# Reading an antibody interface, one change at a time

The target is an HTH cro/C1-type domain-containing protein from Erysipelotrichales, possibly shown as a single domain. Helix-turn-helix domains of this family typically bind DNA.

Target sequence: MQLTLKAWRVNSGLTIAEVAEKLGKTERTIQNWESGTTIPDKGNLDSLAEIYKTTIDHIFLADNHALSERYDLYK

The binder is an antibody Fv, with a heavy chain (H:) and a light chain (L:). Residues are numbered sequentially along each chain as shown, not by an antibody scheme. A prefix marks a binder residue; the word "target" marks the other side.

Starting design: VH: EVKLLESGPGLVAPSESLSITCTISGFSLTENNVSWIRQPPGKGLEWLGVIHADGSTAFNSLFKSRLSITRDNSKSQVFLEMDSLQTDDTAMYYCAKEGEGSAIDYWGQGTSVTVSS VL: EIVMTQSPKFMSTSIGDRVNITCKATQNVKLYVTWYQQKPGQSPQALIFLASLRFTGVPARFTGSGSGTDFTLTINNVKSEDLADYFCLQIDEDPKTFGSGTKLEIK

Every structure and every outcome here is computed, not measured, so whether any of these designs really binds is unknown.

The starting design sits over a small patch of target helices and loops, with target Lys42 near its centre. In CDR-H3, the side chain of H:Glu100 hydrogen-bonds to the backbone of target Ile39, H:Gly101 pairs backbone to backbone with target Pro40, and the side chain of H:Ser102 reaches the backbone of target Lys42. From the light chain, L:Asp92 forms a salt bridge with target Lys42, and L:Lys30 forms one with target Asp46. L:Tyr32 touches both of those target residues. Around them lie greasy contacts: L:Leu31 against target Ile56 and Asp57, L:Phe49 against target Ile39, L:Leu50 against target Leu45, and L:Leu53 against target Leu61.

Each candidate below alters one or two residues of the parent, meaning the best design so far. Try to answer each question before reading on.

## 1. H:S102D with L:L31F

Q: Could you kindly advise me whether H:S102D and L:L31F, made together, weaken or strengthen the predicted grip of this binder on the target?

A: They weaken it, by prediction, and the parent stays as it is. In the parent, H:Ser102 in CDR-H3 hydrogen-bonds to the backbone of target Lys42, while L:Leu31 in CDR-L1 lies against target Ile56 and Asp57. The model does not place the new Asp and Phe reliably, so their contacts cannot be read. Phe is bulkier than Leu and may fit less easily, but the two changes came together and neither can be blamed alone.

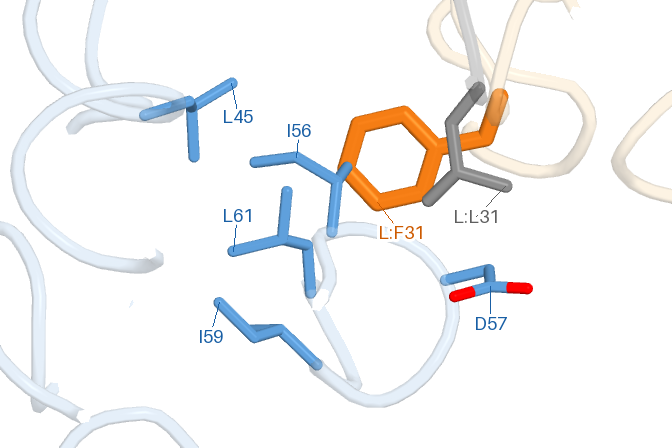
Close-up of L:L31F, with target Leu45, Ile56, Asp57, Ile59 and Leu61 in blue, the old side chain in gray and the new one in orange. The close-ups each come from a single predicted structure, whose polar contacts are dashed; only those that persist from model to model count as bonds in the text.

## 2. H:E100D with L:D92E

Q: Does the pair H:E100D and L:D92E weaken the predicted interaction between the binder and the target?

A: No, the interaction is predicted to tighten, and this candidate becomes the new parent. Both changes keep the negative charge and alter only side-chain length. In CDR-H3, the shorter H:Asp100 still touches target Ile39 but gives up the hydrogen bond to its backbone. In CDR-L3, L:Glu92 keeps the salt bridge with target Lys42 and its own backbone hydrogen bond there, though it still sits near the like-charged target Asp46. The pose shifts too: H:Ser102 now also rests on target Lys42, and L:Lys30 on target Ile56. These gains may outweigh the lost bond, but the credit cannot be divided between the two changes.

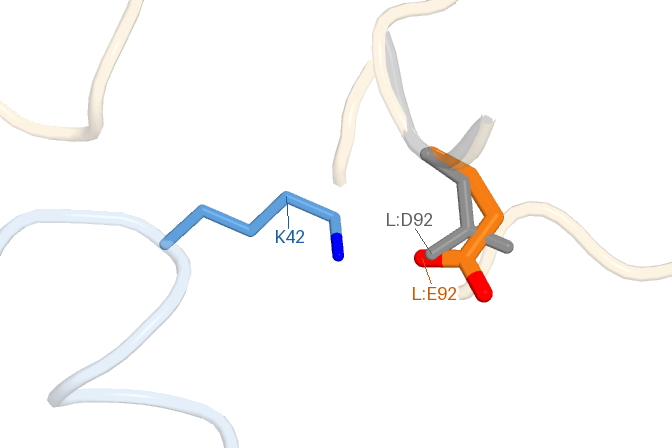
Close-up of L:D92E beside target Lys42.

## 3. L:K30R

Q: In terms of predicted binding, is the L:K30R variant an improvement or a regression relative to the parent?

A: A regression, the model suggests, so Lys stays. L:Lys30, in CDR-L1, forms a salt bridge with target Asp46 and lies against target Ile56. Arg is also positively charged and keeps both contacts, but it now sits close to target Lys42, which carries the same charge. As the pose shifts, L:Tyr32 loses its hydrogen bond to the backbone of target Lys42 and its packing on target Asp46, and L:Glu92 loses its salt bridge with target Lys42. The larger Arg probably disturbs its neighbours more than it helps.

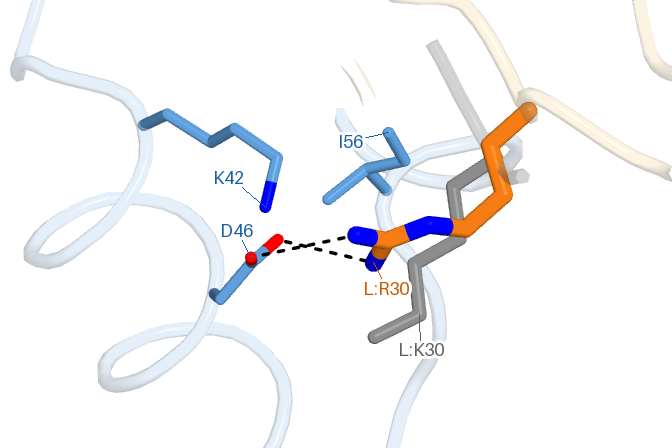
Close-up of L:K30R, with target Lys42, Asp46 and Ile56.

## 4. L:L31M with L:E92S

Q: Could you kindly advise me whether L:L31M and L:E92S together weaken or strengthen the predicted grip on the target?

A: They weaken it greatly, according to the prediction, and neither is carried forward. L:Leu31 covers target Ile56 and Asp57, while L:Glu92 meets target Lys42 through both its charge and its backbone. The new side chains have no dependable placement. Ser has no charge to offer target Lys42, which is a likely part of the loss, though the effect of Met is not separated from it.

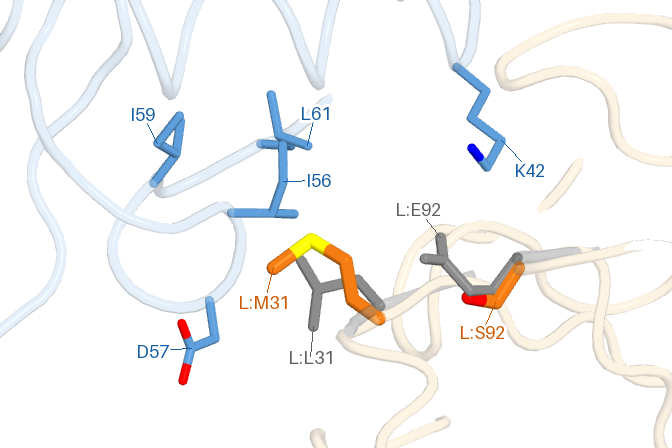
Close-up of L:L31M and L:E92S laid onto the parent's pose, with target Lys42, Ile56, Asp57, Ile59 and Leu61.

## 5. L:I91W with L:E92N

Q: Does combining L:I91W with L:E92N weaken the predicted interaction between the binder and the target?

A: Yes, it is predicted to weaken the interaction by a wide margin, and the parent is kept. Both positions are in CDR-L3. L:Ile91 makes only marginal contact with target Lys42, whereas its neighbour L:Glu92 holds the salt bridge. The variant's own contacts are not resolved with confidence. Asn is polar but uncharged, so it cannot replace that salt bridge. The much larger Trp may also disturb the loop, and this pair cannot say which matters more.

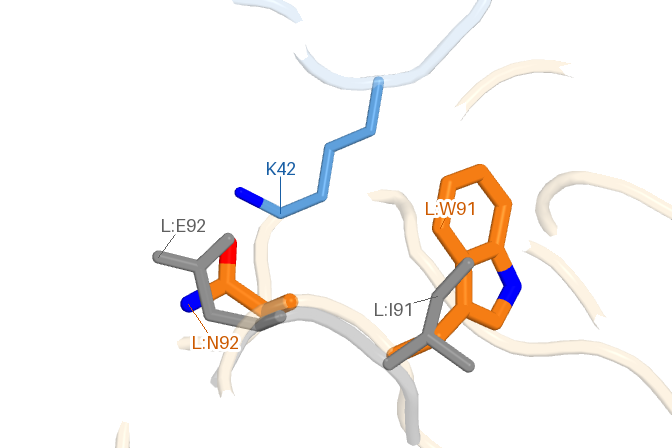
Close-up of L:I91W and L:E92N laid onto the parent's pose, near target Lys42.

## 6. H:S102I with L:Y32F

Q: In terms of predicted binding, is the variant carrying H:S102I and L:Y32F an improvement or a regression relative to the parent?

A: A large regression, by prediction, so both changes are dropped. H:Ser102 hydrogen-bonds to the backbone of target Lys42 and rests on that residue. L:Tyr32, in CDR-L1, hydrogen-bonds to the same backbone and to target Asp46, and packs across target Lys42, Leu45 and Asp46. The model is unsure where the replacements go. Neither Ile nor Phe has a side-chain hydroxyl, so a loss of hydrogen bonding is the likely reason, with the two shares unknown.

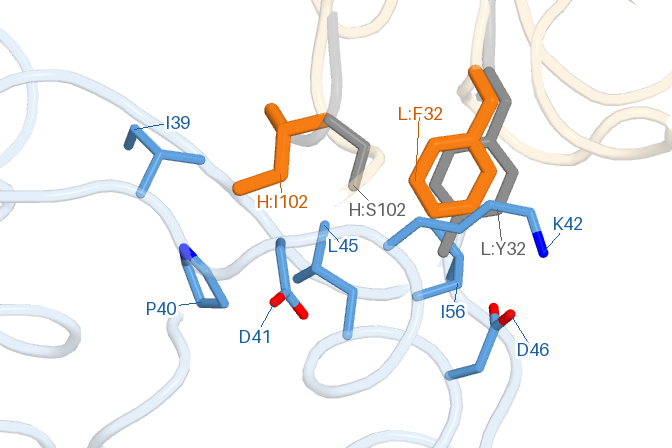
Close-up of H:S102I and L:Y32F laid onto the parent's pose, with target Ile39, Pro40, Asp41, Lys42, Leu45, Asp46 and Ile56.

## 7. L:Y32M

Q: Could you kindly advise me whether L:Y32M, on its own, weakens or strengthens the predicted grip on the target?

A: It weakens it greatly in the prediction, and Tyr remains. This time the position is tested alone. L:Tyr32 combines broad contact over target Lys42, Leu45 and Asp46 with hydrogen bonds to the backbone of target Lys42 and to target Asp46. No trustworthy contacts emerge for Met. It is greasy and flexible but has neither hydroxyl nor aromatic ring, and losing one or both probably explains the drop.

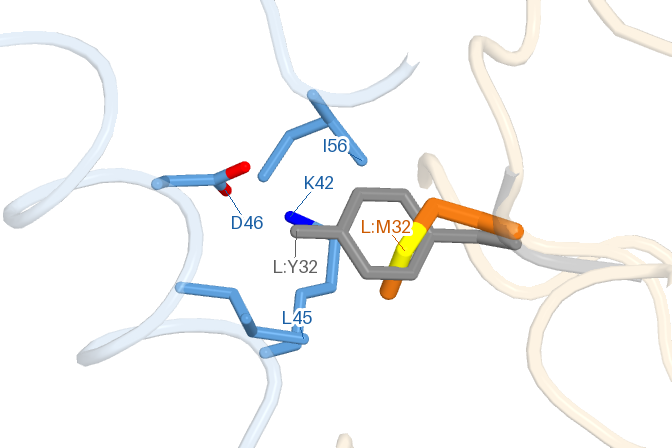
Close-up of L:Y32M laid onto the parent's pose, with target Lys42, Leu45, Asp46 and Ile56.

## 8. L:L31Y

Q: Does L:L31Y weaken the predicted interaction between the binder and the target?

A: Yes, the computed interaction is much weaker, and the parent keeps Leu. L:Leu31 makes a compact, greasy contact with target Ile56 and Asp57. How Tyr would meet them is left unsettled by the model. Tyr is larger and more polar than Leu, so it may be a poor match for the space beside target Ile56.

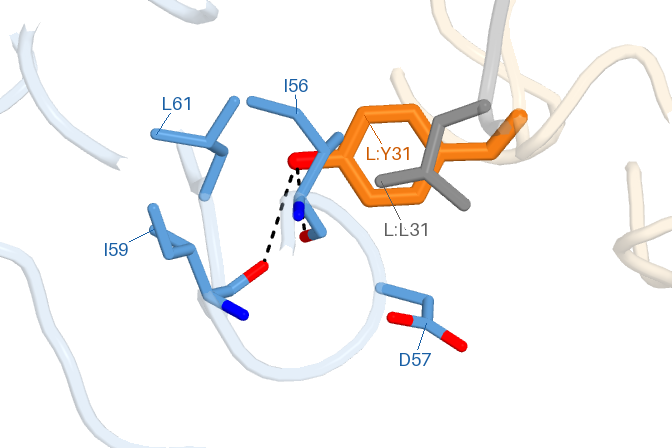
Close-up of L:L31Y, with target Ile56, Asp57, Ile59 and Leu61.

## 9. H:S102A with L:I91K

Q: In terms of predicted binding, is the variant with H:S102A and L:I91K an improvement or a regression relative to the parent?

A: A marked regression, the prediction says, and the parent is unchanged. H:Ser102 bonds through its side chain to the backbone of target Lys42, and L:Ile91 lies at the edge of the same residue. The variant's arrangement there is uncertain. Ala cannot make the side-chain hydrogen bond, and Lys brings a positive charge towards target Lys42. Either could hurt, and the pair does not tell them apart.

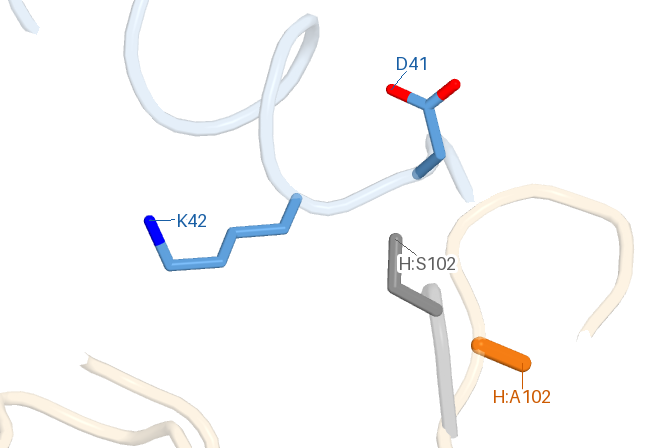
Close-up of H:S102A laid onto the parent's pose, with target Asp41 and Lys42.

## 10. L:L31I

Q: Could you kindly advise me whether L:L31I weakens or strengthens the predicted grip on the target?

A: It strengthens it, by prediction, and L:Ile31 goes into the new parent. Ile and Leu are equally greasy and of the same size, differing only in where the side chain branches. The listed contacts are also the same before and after: target Ile56 and Asp57. A slightly better fit is possible, but the contacts alone do not explain the gain.

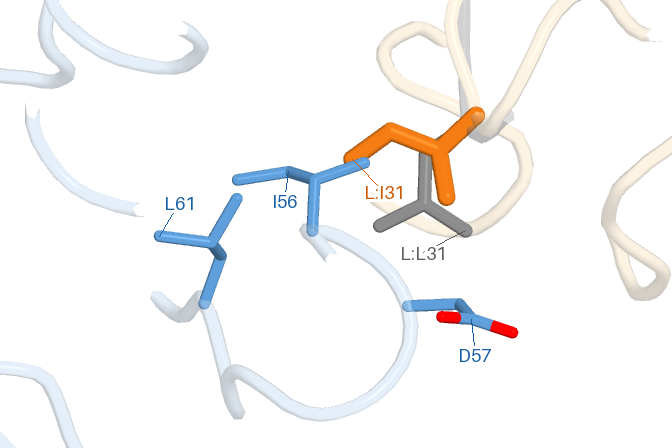
Close-up of L:L31I, with target Ile56, Asp57 and Leu61.

## 11. H:G101S with L:K30V

Q: Does the pair H:G101S and L:K30V weaken the predicted interaction between the binder and the target?

A: Yes, the interaction is expected to be far weaker, and the parent is retained. H:Gly101 pairs backbone to backbone with target Pro40, while L:Lys30 forms the salt bridge with target Asp46 and lies against target Ile56. Neither replacement settles into a clear position. Val can be greasy towards target Ile56 but has no charge for target Asp46, which is a likely cost. Whether Ser at 101 does harm as well remains open.

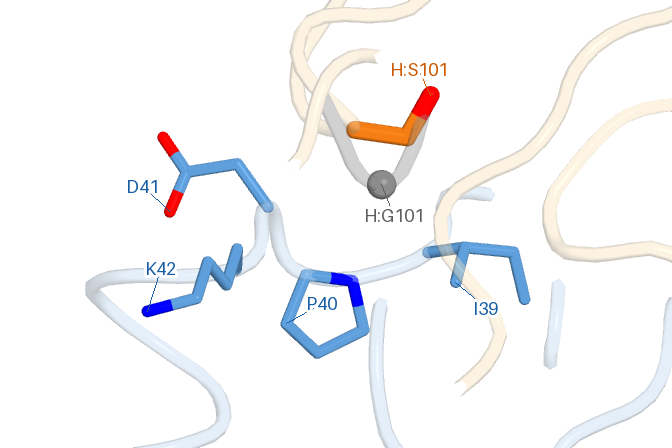
Close-up of H:G101S, with target Ile39, Pro40, Asp41 and Lys42.

## 12. L:F49I

Q: In terms of predicted binding, is the L:F49I variant an improvement or a regression relative to the parent?

A: An improvement, in the model's estimate, so L:Ile49 joins the parent. L:Phe49 is a light-chain framework residue whose ring rests on target Ile39. The smaller Ile has no lasting contact with the target. The design therefore gains while losing a contact, and the contact picture does not explain why.

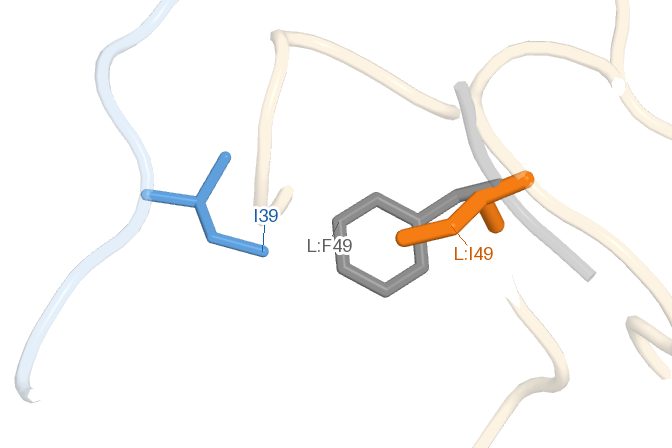
Close-up of L:F49I beside target Ile39.

## 13. H:D100Y

Q: Could you kindly advise me whether H:D100Y weakens or strengthens the predicted grip on the target?

A: It weakens it greatly, by prediction, and Asp stays. H:Asp100 touches target Ile39, and Tyr touches it too, so that contact survives. What disappears is elsewhere: L:Leu50 no longer packs on target Leu45. Tyr is much bulkier than Asp and uncharged, and its size may push the neighbouring surfaces apart.

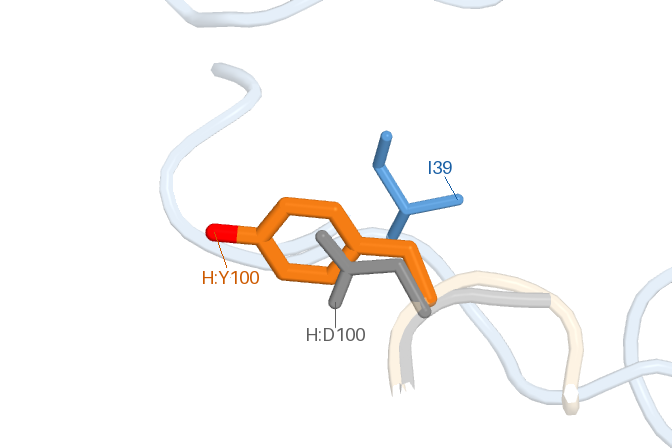
Close-up of H:D100Y beside target Ile39.

## 14. L:Y32F with L:L50D

Q: Does combining L:Y32F with L:L50D weaken the predicted interaction between the binder and the target?

A: Yes, it is predicted to weaken the interaction severely, and neither change is kept. In this parent, L:Tyr32 packs on target Lys42, Leu45 and Asp46 and hydrogen-bonds to target Asp46. L:Leu50, in CDR-L2, packs on target Leu45. The replacements are not modelled with enough certainty to list contacts. Phe lacks the hydroxyl, and Asp sets a charge against a greasy target residue. Both are plausible costs, but they are not separated here.

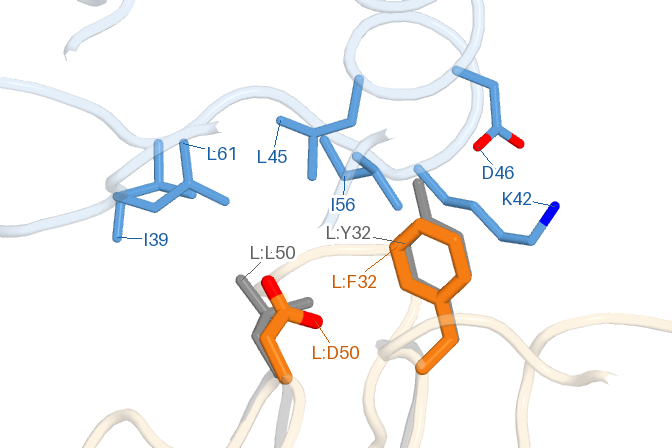
Close-up of L:Y32F and L:L50D laid onto the parent's pose, with target Ile39, Lys42, Leu45, Asp46, Ile56 and Leu61.

## 15. L:Y32L

Q: In terms of predicted binding, is the L:Y32L variant an improvement or a regression relative to the parent?

A: A large regression, by prediction, and Tyr holds its place. L:Tyr32 again supplies contact with target Lys42, Leu45 and Asp46, plus the hydrogen bond to target Asp46. Leu's position is not reliably modelled. Like Met, it offers grease without a hydroxyl or a ring, so the likely reason is the same.

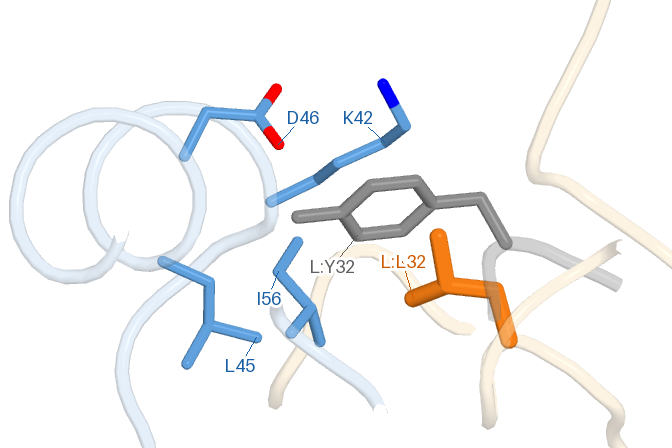
Close-up of L:Y32L, with target Lys42, Leu45, Asp46 and Ile56.

## 16. L:T56K

Q: Could you kindly advise me whether L:T56K weakens or strengthens the predicted grip on the target?

A: Neither: the predicted grip is essentially unchanged, and the parent keeps Thr. L:Thr56 belongs to CDR-L2 but has no steady contact with the target, and Lys gains none. A new charge that meets no partner probably has little to act on.

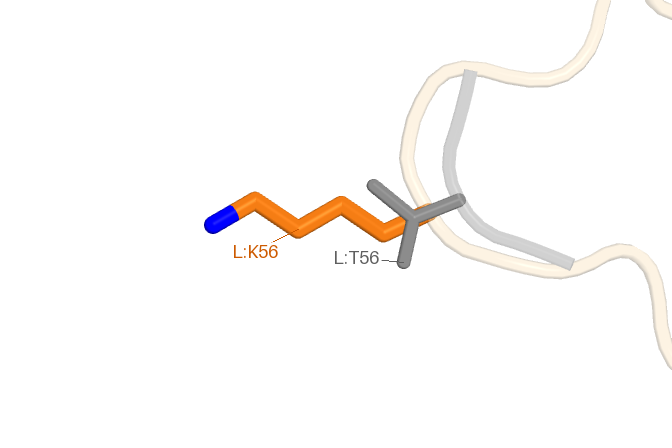
Close-up of L:T56K, where no target residue is close enough to be drawn.

## 17. L:I31L with L:L50E

Q: Does the pair L:I31L and L:L50E weaken the predicted interaction between the binder and the target?

A: Yes, the prediction is a much weaker interaction, and the parent stands. L:Ile31 covers target Ile56 and Asp57, and L:Leu50 packs on target Leu45. The variant's contacts are left unclear. Since Leu at 31 is the earlier, tolerated residue, the acidic Glu facing target Leu45 is the likelier problem, though the pair does not prove it.

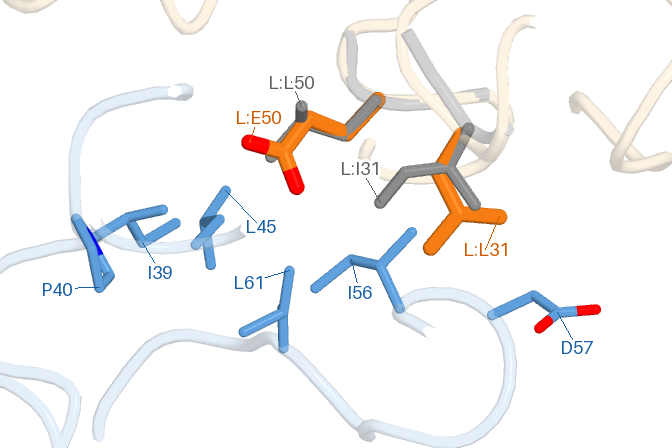
Close-up of L:I31L and L:L50E laid onto the parent's pose, with target Ile39, Pro40, Leu45, Ile56, Asp57 and Leu61.

## The best design overall

The last parent is the overall best. It carries H:E100D, L:D92E, L:L31I and L:F49I, and is predicted to bind far better than the starting design, with moderate confidence in its interface.

Final design: VH: EVKLLESGPGLVAPSESLSITCTISGFSLTENNVSWIRQPPGKGLEWLGVIHADGSTAFNSLFKSRLSITRDNSKSQVFLEMDSLQTDDTAMYYCAKEGDGSAIDYWGQGTSVTVSS VL: EIVMTQSPKFMSTSIGDRVNITCKATQNVKIYVTWYQQKPGQSPQALIILASLRFTGVPARFTGSGSGTDFTLTINNVKSEDLADYFCLQIEEDPKTFGSGTKLEIK

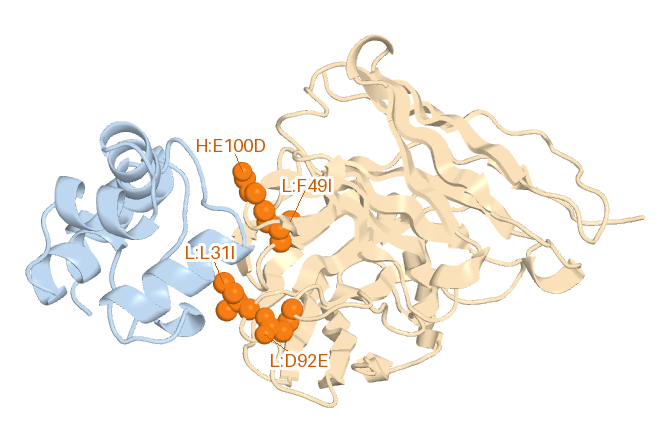
The whole final complex, with the target in pale blue, the binder in pale orange and the side chains that differ from the start as orange spheres.

## What this target wants from a binder

The predictions favor a binder that matches charge around target Lys42 and Asp46 and stays greasy beside them. At L:92, an acid suits target Lys42. Glu is in the best design, and the uncharged Ser and Asn both arrive in much weaker pairs. At L:30, Lys serves target Asp46 better than the larger Arg, while Val fails only in company.

L:Tyr32 looks hardest to replace. Met and Leu each fail alone, and Phe fails in two pairs, which points to the hydroxyl, with the ring perhaps helping.

At L:31, a compact aliphatic side chain is favored against target Ile56, with Ile ahead of Leu. Tyr does badly alone, and Phe and Met appear only in weaker pairs. At L:50, keep a greasy residue for target Leu45; both acids tried there come in failing pairs.

In CDR-H3, a short acid at 100 is favored over a bulky Tyr, although its advantage over Glu was seen only alongside another change. Ser at 102 and Gly at 101 are the safer choices, since every replacement tried belongs to a weaker pair. L:Ile49 is favored for reasons the contacts do not show, and L:56 seems to matter little.

Above all, avoid removing the charge partners of target Lys42 and Asp46, placing acids against target Leu45, or adding bulk where the fit is close.